# Fitting a nanobody to a PKD domain of polycystin-1

A phenylalanine on a beta strand, with aliphatic side chains and a lysine nearby, marks the site studied here on a PKD domain of human polycystin-1. The binder is a nanobody. All structures and outcomes are computed predictions, and none has been checked by experiment.

Target sequence: LRATPSPEARVLQGVLVRYSPVVEAGSDMVFRWTINDKQSLTFQNVVFNVIYQSAAVFKLSLTASNHVSNVTVNYNVTVERMNRMQ

Starting nanobody: DVQLVESGGGLVQPGGSLRLSCVASGFTFGSVRMGWVRQAPGKGLEWVSYIYSSGSTDYADSVEGRFAISRDNAKNTLYLQMNRLKPEDTAVYYCAKEYYDDDDDDLWYVVIAGQGTQVTVSS

Residues are numbered sequentially along each chain, without an antibody numbering scheme. The phenylalanine is target Phe58, which starts out against Trp108 and Val110 of the nanobody's long third binding loop, CDR3. Binder Tyr109 and Val111 form backbone hydrogen bonds with a neighboring target strand. Each mutant is made from the best design so far and compared with it.

## The paired strand and the surface around Phe58

The first mutation, V111I, enlarges a valine that pairs with the backbone of target Ile51 and rests against Ile51 and Gln53. Predicted affinity is about the same, so the starting design stays. Isoleucine makes the same contacts, and its extra carbon apparently adds little.

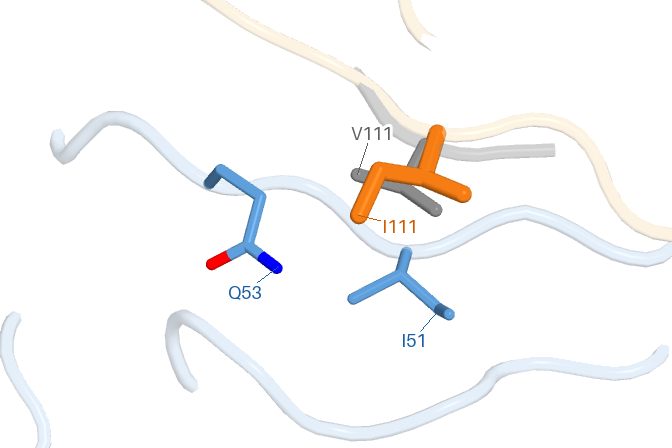
V111I beside target Ile51 and Gln53, with the old side chain gray, the new one orange and target residues blue. These views use one predicted model apiece and draw its polar contacts as dashes; the text counts only contacts that most of the models share.

The next mutant combines V111I with Y52K and W108R. Binder Tyr52 has no steady target contact, whereas Trp108 lies against target Asn36, Lys38, Leu41 and Phe58. The prediction comes out level, and the mutant is set aside. Of those four partners, Arg108 keeps only Phe58, suggesting that tryptophan's broad coverage is dispensable.

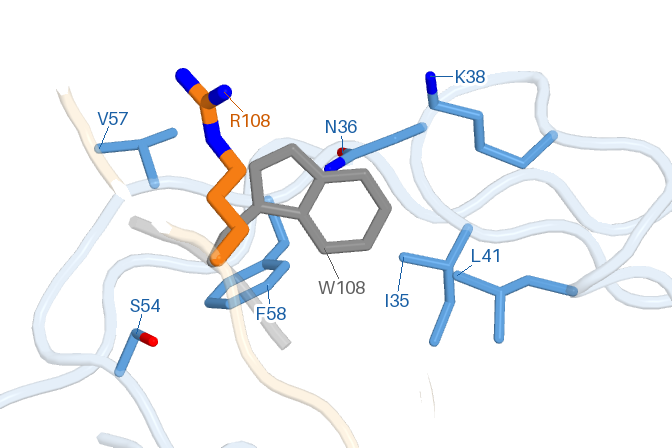
W108R near target Asn36, Lys38, Leu41 and Phe58.

W108R and V111I now appear with D102Y, which replaces a CDR3 aspartate that has no steady partner. This mutant comes out ahead in the prediction, and all three mutations are carried forward. Arg108 again touches target Phe58, and Ile111 keeps the strand pairing. Tyr102 makes no lasting contact, so the contacts do not explain the gain, and no single mutation can be credited.

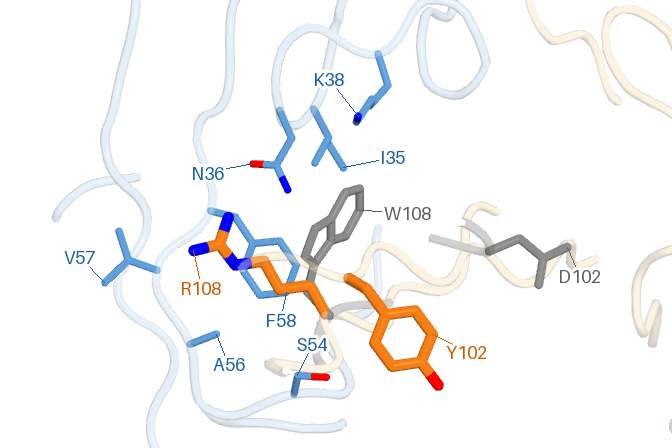
W108R and D102Y, with target residues including Lys38, Ala56 and Phe58.

D101L puts a hydrophobic side chain in place of an aspartate that forms a salt bridge with target Lys38. The modelled interaction gets stronger, making this the best design so far. Leu101 packs against target Ile35, Lys38 and Phe58. Burying this nonpolar surface is probably worth more than an ion pair that must compete with water.

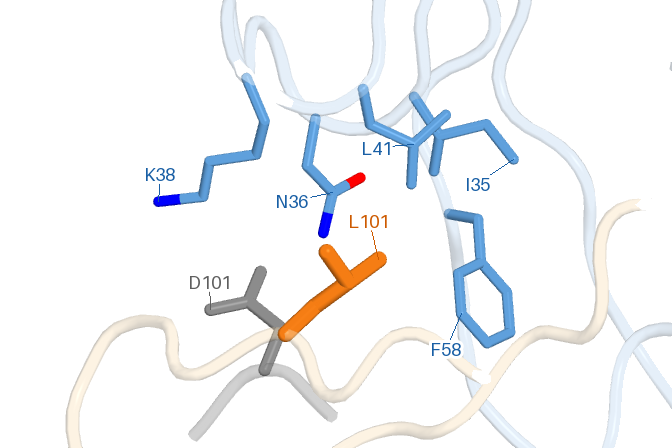
D101L among target Ile35, Lys38, Leu41 and Phe58.

V110L lengthens the valine that sits against target Ile35, Tyr52 and Phe58. Predicted binding hardly moves, and valine is retained. Leu110 touches Ile35 and Phe58 but loses target Tyr52, so the patch seems to accept a different hydrophobic shape without rewarding it.

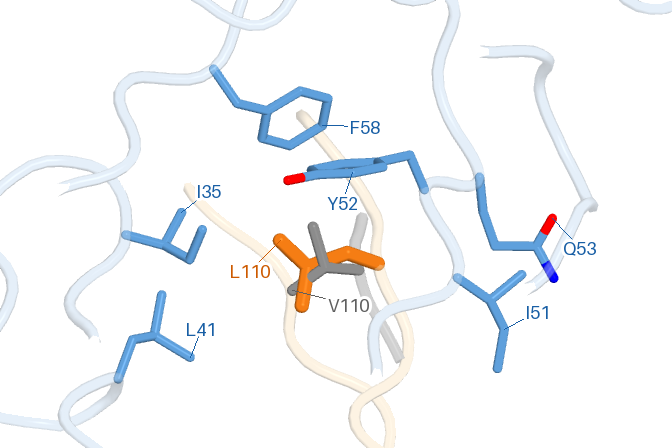
V110L facing target Ile35, Tyr52 and Phe58.

S56D, at a binder position with no steady contact, is tested with two reversions, R108W and I111V. By now Arg108 touches target Ser54, Ala56 and Phe58 and hydrogen bonds to the Val57 backbone, while Ile111 pairs with target Ile51. Predicted affinity is lower, and the mutant is dropped. Val111 preserves the pairing, but Trp108 lies along target residues 54 to 56, without Phe58 or the hydrogen bond. Binder Val110 also loses Phe58. These losses may explain the decline, although the three mutations are not separated.

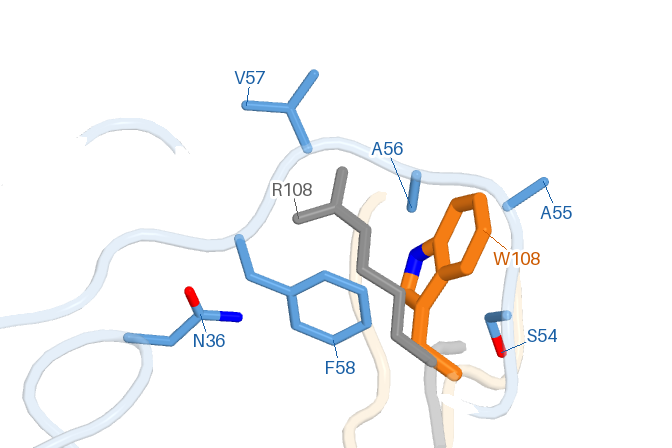
R108W alongside target Ser54, Ala55, Ala56, Val57 and Phe58.

## Target Leu41 and Ile51

Y99V trims a CDR3 tyrosine that leans on target Leu41. The modelled interaction is essentially unchanged, so tyrosine stays. Valine still reaches Leu41, which suggests that this contact does not require an aromatic ring.

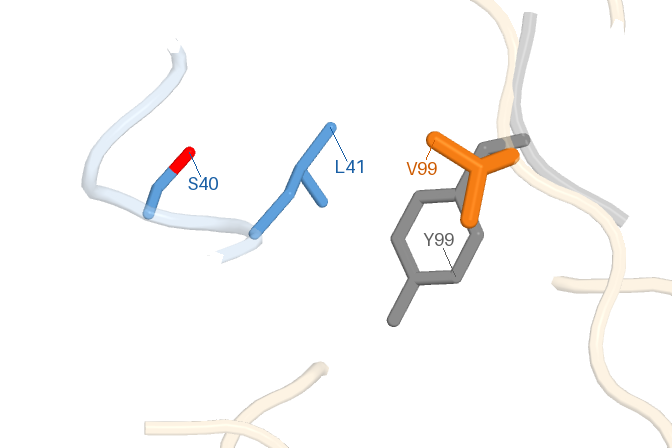
Y99V next to target Ser40 and Leu41.

I111P introduces proline where isoleucine pairs with the backbone of target Ile51 and touches Gln53. The mutant falls far behind in the prediction and is discarded. The nanobody shifts its pose, leaving Pro111 against target Phe43 and Phe48. Proline has no amide hydrogen to donate and restricts the backbone, which probably prevents the original pairing.

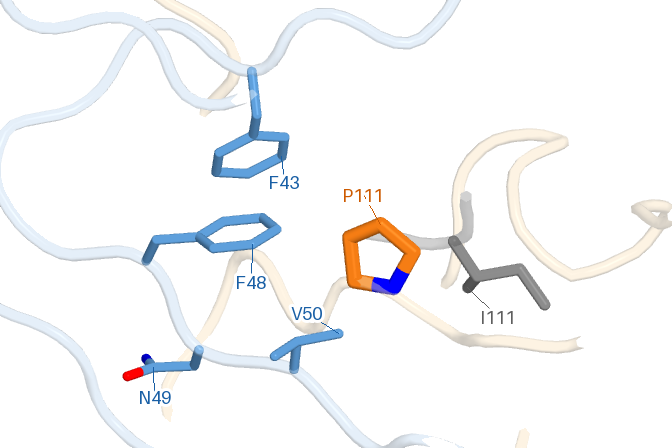
I111P near target Phe43 and Phe48, with the old binder laid onto the new pose.

I111W places a large aromatic group at the same position, over target Ile51 and Gln53. Predicted affinity holds steady, and isoleucine remains. Tryptophan keeps both contacts and the backbone hydrogen bond. Since valine, isoleucine and tryptophan can all serve here, the backbone appears to matter more than side-chain size.

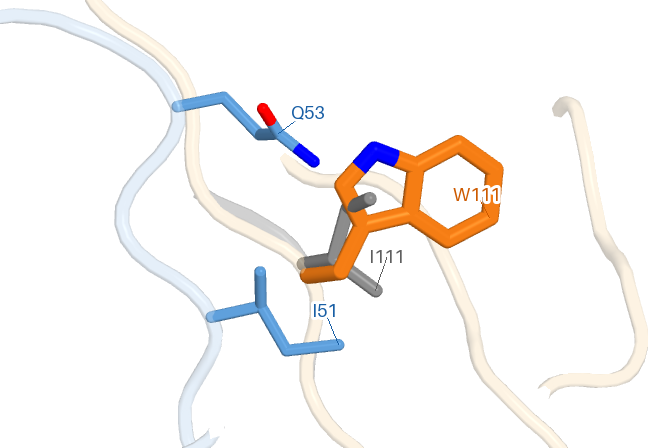
I111W beside target Ile51 and Gln53.

## The outlying loop positions and the hydrophobic patch

Y52K is now tested alone, replacing the tyrosine in the nanobody's second binding loop that makes no steady target contact. It is predicted to boost binding slightly and is carried forward. Lys52 finds no stable partner either, so the contacts leave this small gain unexplained.

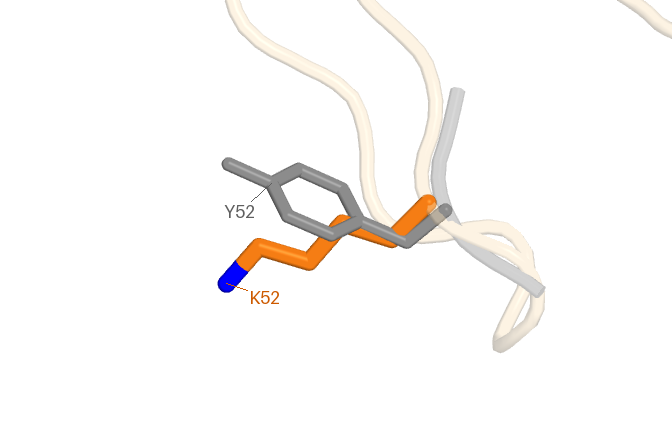
Y52K in the binder, with no target residue close enough to be drawn.

D103N, D104R and V110I come together. Binder Asp103 only grazes target Asn36, Asp104 has no steady partner, and Val110 touches target Ile35, Tyr52 and Phe58. The prediction shows no real change, and the best design so far stands. Neither Asn103 nor Arg104 holds on to the target, while Ile110 adds target Leu41 and Val50 to valine's partners. Extra contacts evidently need not raise predicted affinity.

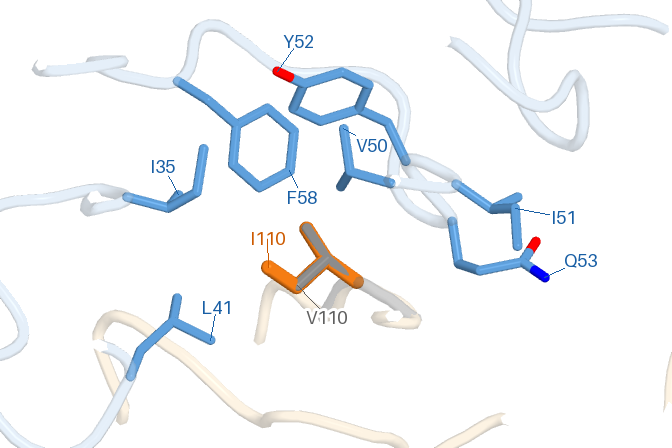
V110I among target Ile35, Leu41, Val50, Tyr52 and Phe58.

L107N, R108V and Y109S alter consecutive CDR3 residues. Leu107 brushes target Ser54, Arg108 spans target Ser54 to Phe58, and Tyr109 rests on target Gln53 while its backbone bonds to Gln53 and Ser54. This mutant is about even in the prediction and is not kept. Val108 retains only Phe58, Ser109 loses the packing but keeps both hydrogen bonds, and Asn107 gains a backbone hydrogen bond to Ser54. The backbone contacts may sustain this segment when its side chains shrink.

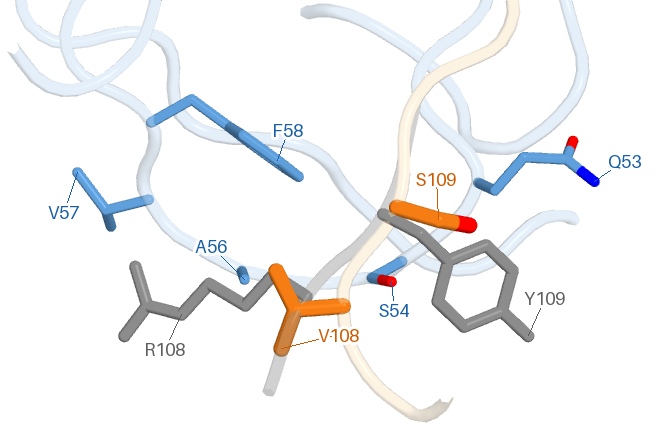
Y109S and R108V with target Gln53, Ser54, Ala56 and Phe58.

I112R substitutes arginine for an isoleucine that contacts target Leu41, Phe43, Phe48 and Val50. It is predicted to diminish binding greatly and is rejected. The nanobody can no longer be placed reliably, so no new contacts can be assigned. The likely cause is the cost of burying a long, charged side chain among nonpolar ones.

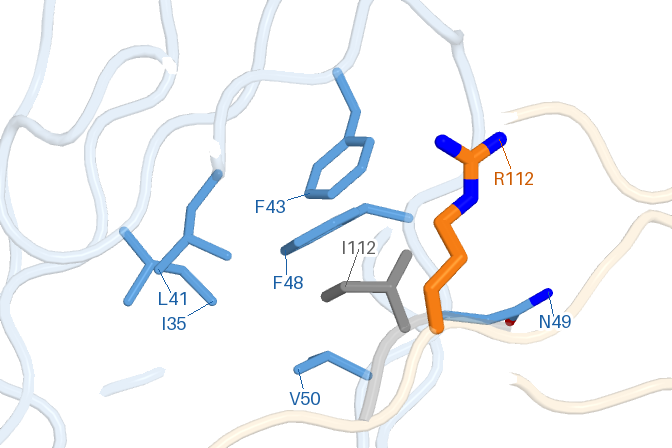
I112R with target Leu41, Phe43, Phe48 and Val50.

D106K and L107R accompany another test of V110I. Binder Asp106 lacks a steady contact, Leu107 skims target Ser54, and Val110 sits on target Ile35, Tyr52 and Phe58. Modelled binding stays much as it was, and nothing is carried forward. Lys106 has no steady partner, Arg107 still only skims Ser54, and Ile110 adds target Val50. The new charges probably remain in solvent.

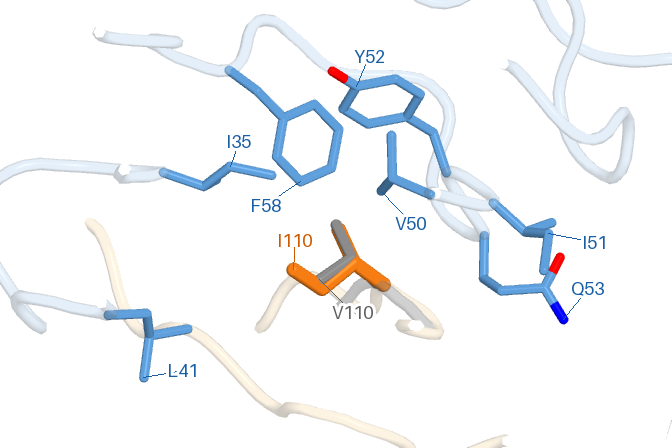
V110I against target Ile35, Val50, Tyr52 and Phe58.

On its own, D104R reverses the charge of a loop aspartate with no lasting target contact. Predicted affinity is neither clearly higher nor lower, so aspartate stays. Arginine also finds no partner, consistent with an exposed position where charge matters little.

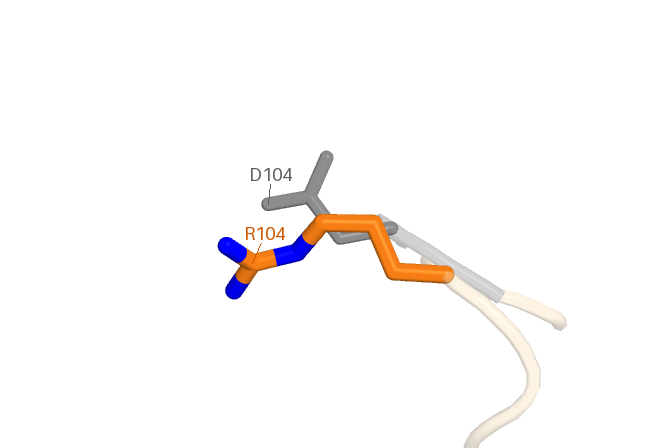
D104R, with no target residue near enough to be drawn.

Y99F, D103T and V110E change the tyrosine on target Leu41, the aspartate that grazes target Asn36, and the valine on target Ile35, Tyr52 and Phe58. The modelled interaction gets far weaker, and the mutant is dropped. No trustworthy arrangement of the complex emerges. Glu110 is the likeliest cause, because it brings a carboxylate to a patch that accepts valine, leucine and isoleucine, but it is not tested alone.

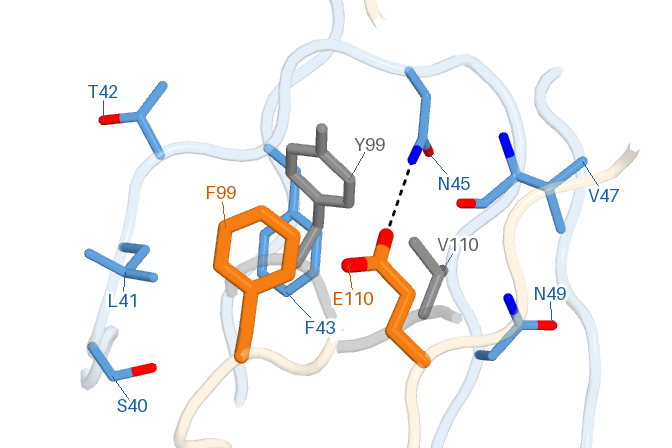
V110E and Y99F near target Ser40, Leu41 and Phe43, with the old binder laid onto the new pose.

## The whole interface

The best design overall carries Y52K, D101L, D102Y, W108R and V111I. It comes out far ahead of the starting nanobody in the prediction, although confidence in its modelled interface is only moderate.

Final nanobody: DVQLVESGGGLVQPGGSLRLSCVASGFTFGSVRMGWVRQAPGKGLEWVSYIKSSGSTDYADSVEGRFAISRDNAKNTLYLQMNRLKPEDTAVYYCAKEYYLYDDDDLRYVIIAGQGTQVTVSS

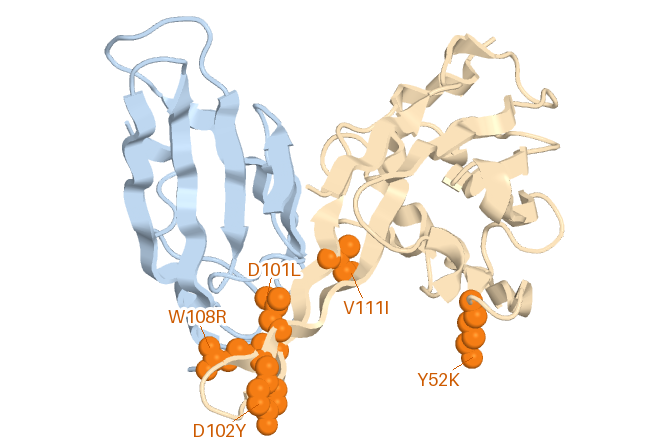
The final complex, with the target pale blue, the binder pale orange and side chains that differ from the start as orange spheres.

The predictions favor a binder that lays a strand alongside the target's own. Binder residues 109, 111 and 113 form backbone hydrogen bonds with target Gln53, Ile51 and Asn49, respectively. Side chains at 109 and 111 can vary in size, provided the backbone can still pair.

Between them, binder positions 110 and 112 suit aliphatic side chains: valine, leucine or isoleucine at 110 against target Ile35 and Phe58, and isoleucine at 112 against target Leu41, Phe43, Phe48 and Val50. Leucine at binder position 101 extends this nonpolar cover and is favored over a salt-bridging aspartate. Arginine at 108 reaches both target Phe58 and the Val57 backbone, though it does not appear essential.

The predictions give no clear reward for added positive charge at binder positions 104, 106 and 107. They argue strongly against proline at 111 and against charge in the hydrophobic patch, at 112 and probably also at 110.